# A nanobody against a bacterial acyltransferase

The starting design is a 121-residue nanobody (VHH) modelled against a bacterial acyltransferase, possibly a single domain of it.

Target sequence: MQTPQSEILPYQISFPGLPLAVYRELAAHLRQVEGVEPYLIPQQSREFDYNQSQIEGLWIQFGENADSTCRQRVDQILAYYRNRYCSG

Starting nanobody: QVQLVESGGGLVQPGGSLRLSCAASGITSDIYIAGWYRQAPGKQRELVARSLTGRPPTYADSVKGRFTISRDNDKSTVYLQMNSLKPEDTAVYYCNIETPNKYDDLVQSSWGQGTQVTVSS

Numbering runs sequentially along each chain, without an antibody scheme. The structures and binding effects here come from computation, and none is an experimental measurement.

The nanobody's CDR3 lies along a target strand, where D105 and V107 form backbone hydrogen bonds with target L40. D105 also makes a salt bridge with target R31, while binder P100 and K102 rest on target Y39. Y32 and I33 in CDR1 and L52 in CDR2 gather around target W59. Each design is made from the current lead, initially this nanobody, and compared with it.

## CDR3 along the target strand

L106I replaces a CDR3 leucine that packs against target L40. The variant seems, in prediction, to bind less strongly than the current lead. No reliable pose emerges, but branching next to the backbone may fit poorly here.

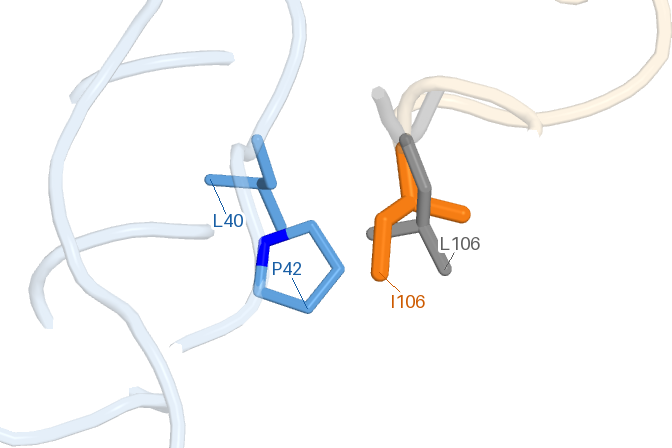
L106I near target L40 and P42, with the old side chain gray, the new one orange and target residues blue. Dashes in these pictures mark polar contacts in a single prediction; only those that persist from model to model count as bonds in the text.

S109P changes a CDR3 serine that grazes target Q44. Assessed for binding, the variant is predicted to be about as strong as the current lead. Proline packs against Q44, apparently to little benefit, and serine stays.

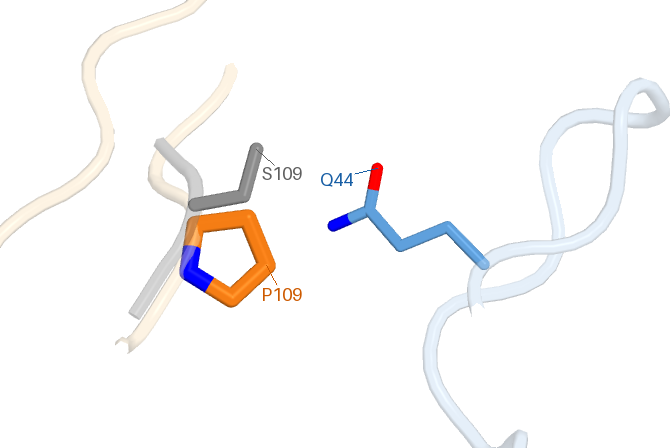
S109P beside target Q44.

L106F puts an aromatic ring in place of the leucine on target L40. Under this replacement, predicted affinity moves upward, and the design becomes the current lead. Phenylalanine keeps L40 and reaches target P42 and I55, probably covering more nonpolar surface. Binder D105 gains a salt bridge with target R24, while binder K102 loosens from target Y39.

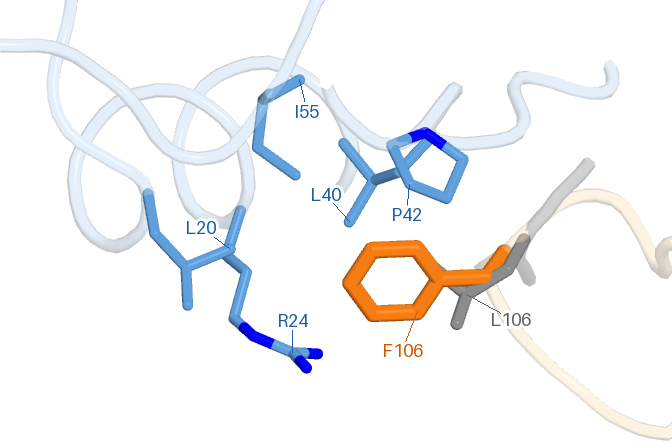
L106F among target L20, R24, L40, P42 and I55.

K102V replaces that CDR3 lysine, now only brushing target Y39. The variant appears to bind less strongly than the current lead in the model. With no dependable pose the cause is unclear, though the loop may prefer a long, polar side chain here.

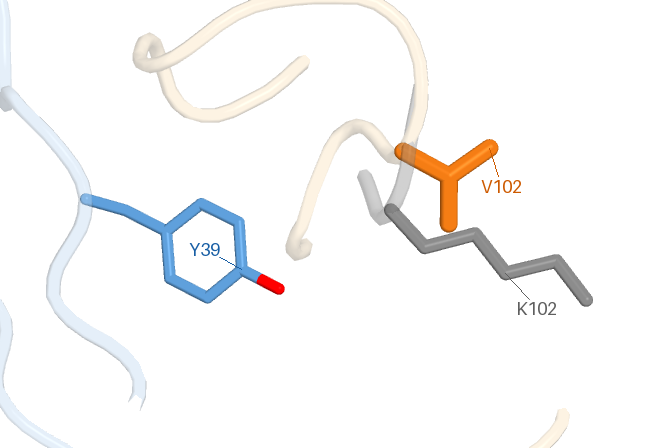
K102V near target Y39.

V107L lengthens a valine that bonds to the backbone of target L40 and packs against target I41 and W59. Binding is computed to be stronger, making this the current lead. The pose shifts: leucine keeps the backbone bond and settles on target Y39, while binder Y32 trades target P10 for Y39 and Q61. The gain may come from this reseating as much as from the leucine itself.

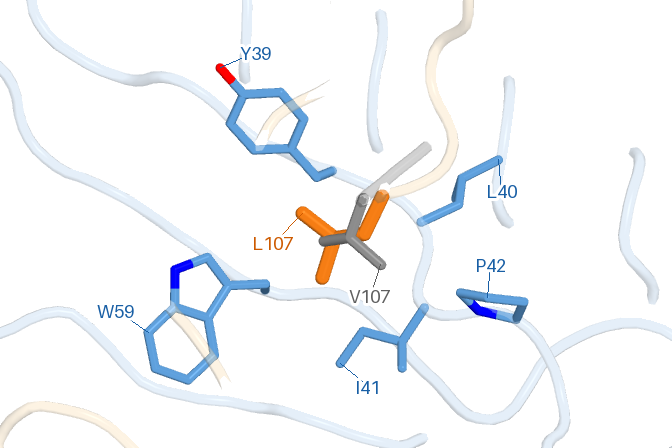
V107L with target Y39, L40, I41, P42 and W59.

N101W enlarges a CDR3 asparagine that hardly meets target Y39. Predicted affinity moves sharply downward. Tryptophan adds no real contact, binder F106 loses target I41, and framework W111 loses its hydrogen bond to target Q44. The bulk may disturb how the loop sits.

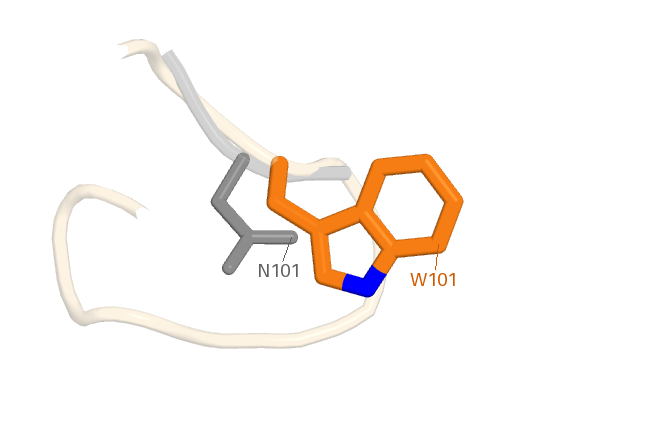
N101W, with no target residue close enough to draw.

L107M replaces the leucine that rests on target Y39 and bonds to the backbone of target L40. The model suggests weaker binding than for the current lead. Methionine keeps both contacts and adds target I41 and W59, but binder Y32 leaves target Y39 and Q61, and binder L52 leaves target W59. The extra reach seems to cost packing nearby.

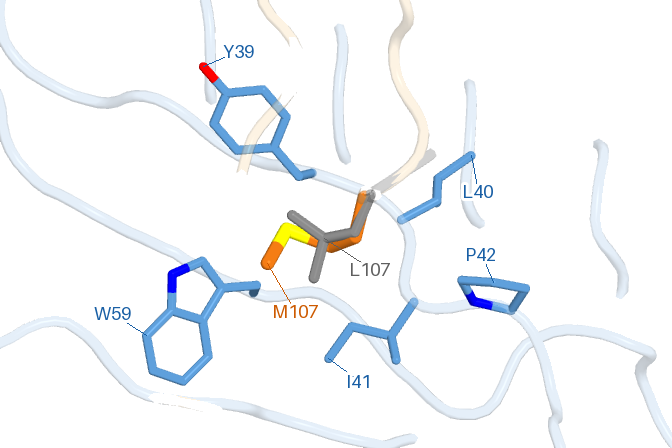
L107M with target Y39, L40, I41, P42 and W59.

## CDR2 and the neighbouring loops

R50V removes a CDR2 arginine that forms a salt bridge with target E56. The variant is predicted to bind far less strongly than the current lead. No trustworthy pose is found, but a short, uncharged valine cannot pair with E56, which plausibly explains the loss.

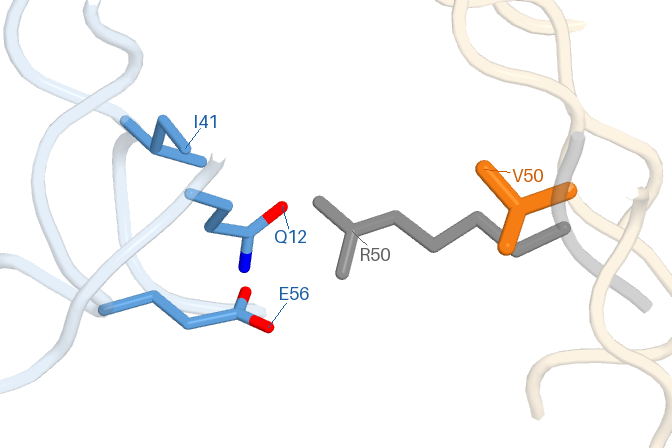
R50V near target Q12, I41 and E56.

R55W replaces a CDR2 arginine that hydrogen-bonds to the backbone of target P10. Computed affinity stays about level, and the arginine is retained. Tryptophan also makes that bond and packs against target Y11, suggesting a tolerant position with little to gain from the ring.

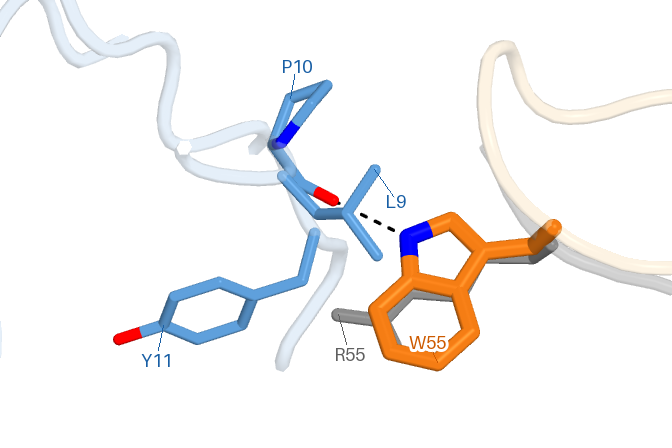
R55W beside target L9, P10 and Y11.

G54D adds a charged side chain at a CDR2 glycine that skims target L9. It seems from the prediction that this variant binds less strongly. Aspartate only grazes target P10. Binder I31 gains target P10 and W59, but binder Y32 loses target Y39, W59 and Q61. Glycine's backbone freedom may help the neighbouring loops sit together.

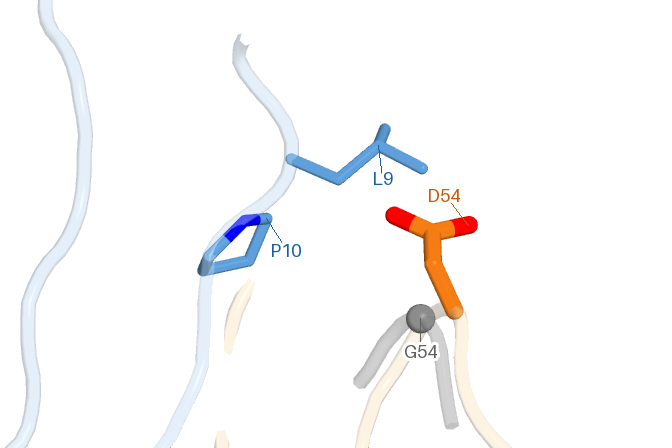
G54D beside target L9 and P10.

N101F returns to the CDR3 asparagine at the edge of target Y39. Modelled binding is weaker than that of the current lead. Phenylalanine finds no lasting contact, and, as with tryptophan, binder F106 loses target I41 and binder W111 its bond to target Q44. Both rings appear to unsettle the loop without offering anything in return.

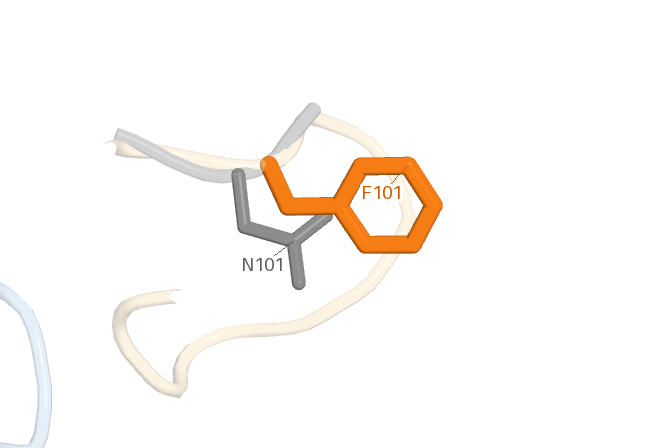
N101F, with no target residue within drawing range.

## CDR1 and CDR3 on the target's strands

Y32R replaces the CDR1 tyrosine lying against target Y39, W59 and Q61. Expected affinity falls steeply. The model gives no convincing pose; a flexible, charged chain is probably a poor substitute for a flat ring on this largely aromatic patch.

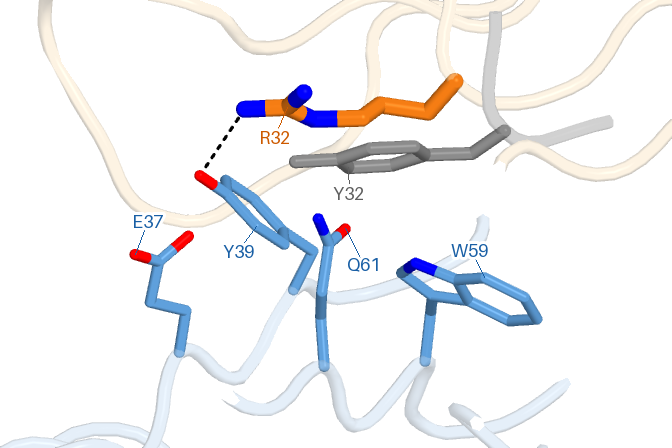
Y32R near target E37, Y39, W59 and Q61.

E98M changes a CDR3 glutamate that packs against target P42 and hydrogen-bonds to target Q44. The variant is predicted to bind more strongly and becomes the current lead. Methionine gives up the hydrogen bond but packs against target I41, P42 and Q44. A nonpolar chain likely suits this spot because it avoids partly burying a charge.

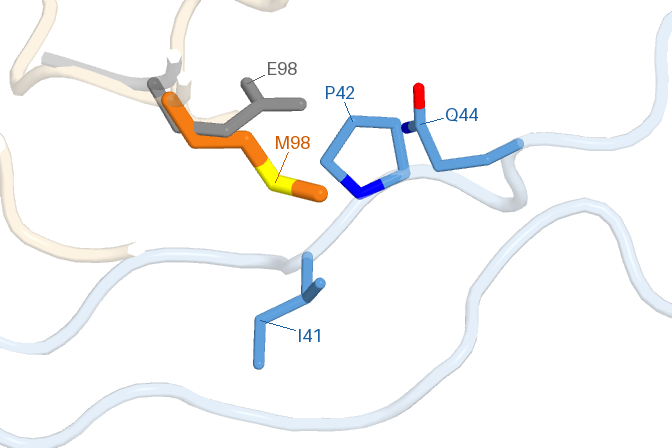
E98M against target I41, P42 and Q44.

K102R swaps a CDR3 lysine that by now has no persistent target contact. The variant's computed binding roughly matches the current lead, so lysine stays. Arginine makes no steady contact either. Unlike valine it preserves length and charge, which may be why it is tolerated.

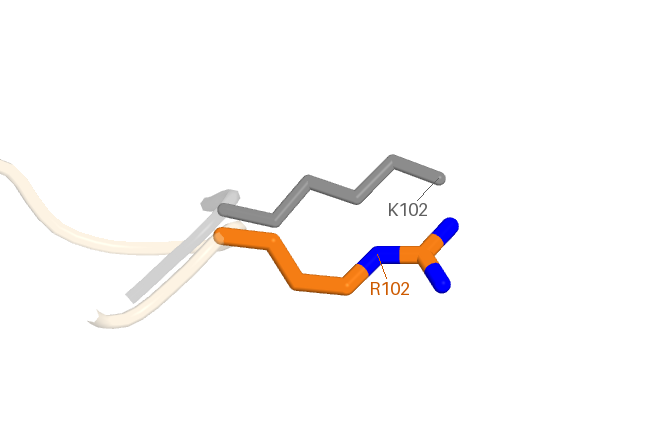
K102R, with no target residue near enough to show.

D104A trims a CDR3 aspartate that also lacks a steady target contact. Predicted affinity hardly moves, and the replacement is not carried forward. Alanine likewise stays clear of the target, and framework R45 loses its packing on target R46. The aspartate's charge seems to contribute little.

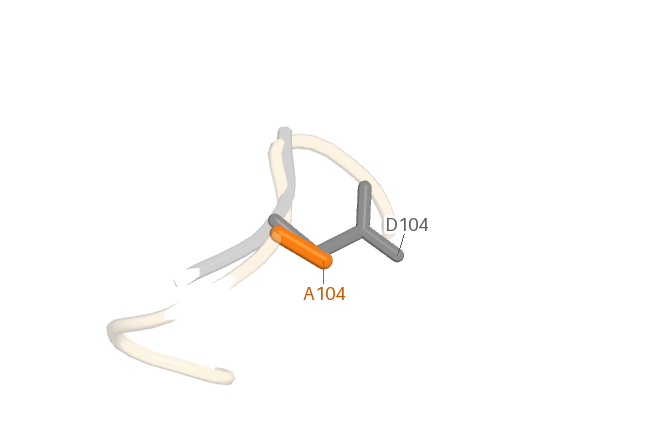
D104A, with no target residue close enough to appear.

Y32N puts a small amide in place of the tyrosine on target Y39, W59 and Q61. This variant appears weaker than the current lead in predicted binding. Asparagine touches W59 and hydrogen-bonds to Q61 but misses Y39, and binder F106 loses target I41. The new bond evidently does not make up for the ring.

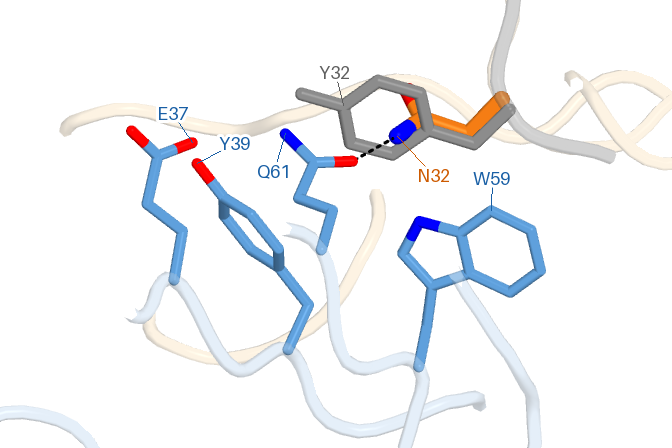
Y32N with target E37, Y39, W59 and Q61.

Y32M offers the same three target residues a flexible, nonpolar chain instead of tyrosine. Binding is computed to be much weaker. Methionine touches all three, yet binder M98 loses target P42 and binder F106 loses target I41. The ring's shape may help hold the wider interface in place, though the contacts do not explain why methionine fares worse than asparagine.

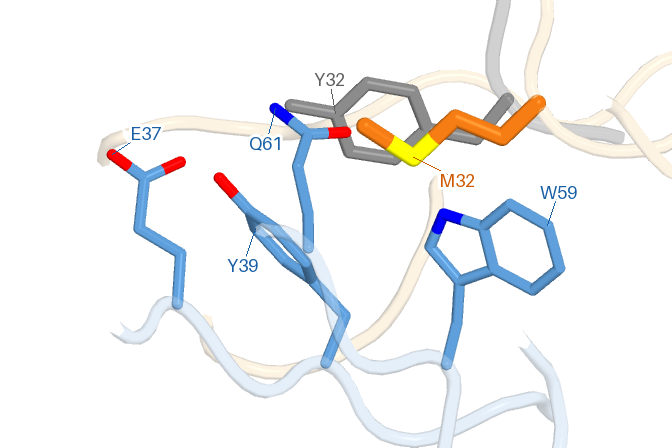
Y32M with target E37, Y39, W59 and Q61.

L107Q replaces the CDR3 leucine, now packed against target Y39 and W59 and bonded to the backbone of target L40. Predicted affinity drops a long way. No pose can be assigned with confidence; a polar amide probably sits badly against these aromatic rings.

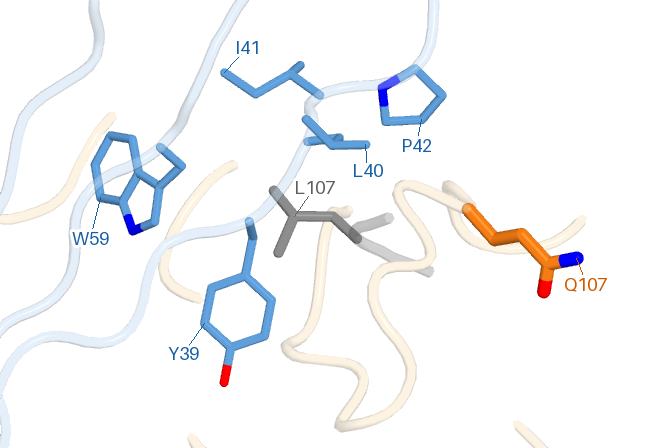
L107Q, laid onto the earlier design's pose, with target Y39, L40, I41, P42 and W59.

Y32D substitutes a short acid for the tyrosine covering target Y39, W59 and Q61. The variant seems, in the model, to bind far less strongly than the current lead. Like asparagine, aspartate touches W59 and bonds to Q61, but binder I33 and F106 lose target I41, and binder M98 loses target P42. A negative charge near target E37 may compound the loss of the ring.

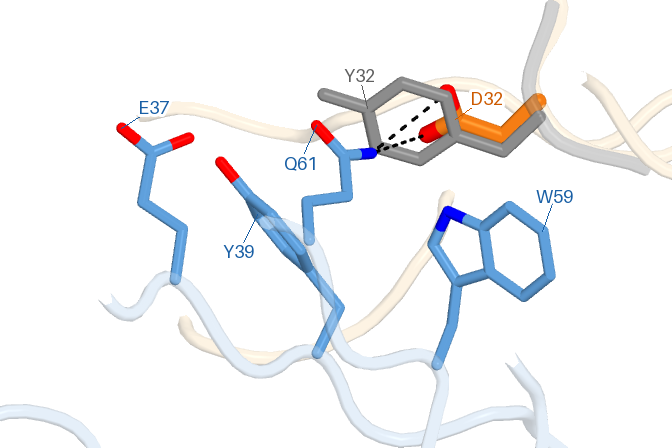
Y32D with target E37, Y39, W59 and Q61.

## The whole interface

The best design overall carries L106F, V107L and E98M. It is predicted to bind far more strongly than the starting nanobody, with moderate confidence in the modelled interface.

Final nanobody: QVQLVESGGGLVQPGGSLRLSCAASGITSDIYIAGWYRQAPGKQRELVARSLTGRPPTYADSVKGRFTISRDNDKSTVYLQMNSLKPEDTAVYYCNIMTPNKYDDFLQSSWGQGTQVTVSS

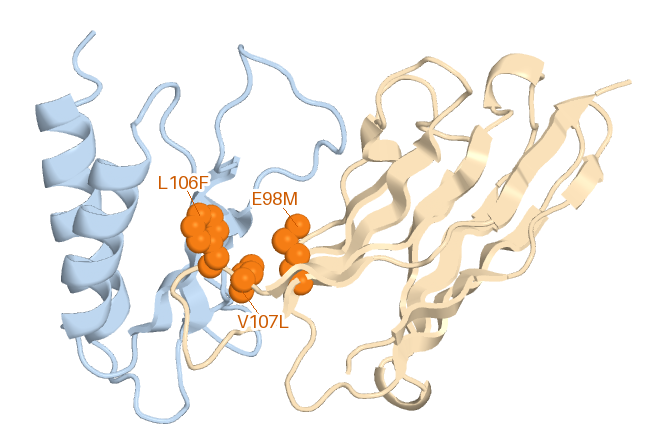
The final complex, with the target pale blue, the binder pale orange and side chains that differ from the start as orange spheres.

The predictions favor a CDR3 that bonds to the backbone of target L40 through binder positions 105 and 107, with well-fitted nonpolar side chains around it. That means phenylalanine at 106 against target L20, L40, I41 and P42, leucine at 107 against target Y39 and W59, and methionine at 98 over target I41, P42 and Q44. Tyrosine at binder position 32 outperforms every alternative tried on target Y39, W59 and Q61.

Among the polar contacts, the predictions favor keeping binder R50 paired with target E56. The final model also pairs binder D105 with target R24 and surrounds target Q44 with hydrogen bonds from binder N96, S109 and W111.

Binder positions 55, 104 and 109 tolerate the replacements tried, as does 102 with arginine. The predictions argue against large rings at 101, valine at 102, aspartate at 54, isoleucine at 106, and methionine or especially glutamine at 107.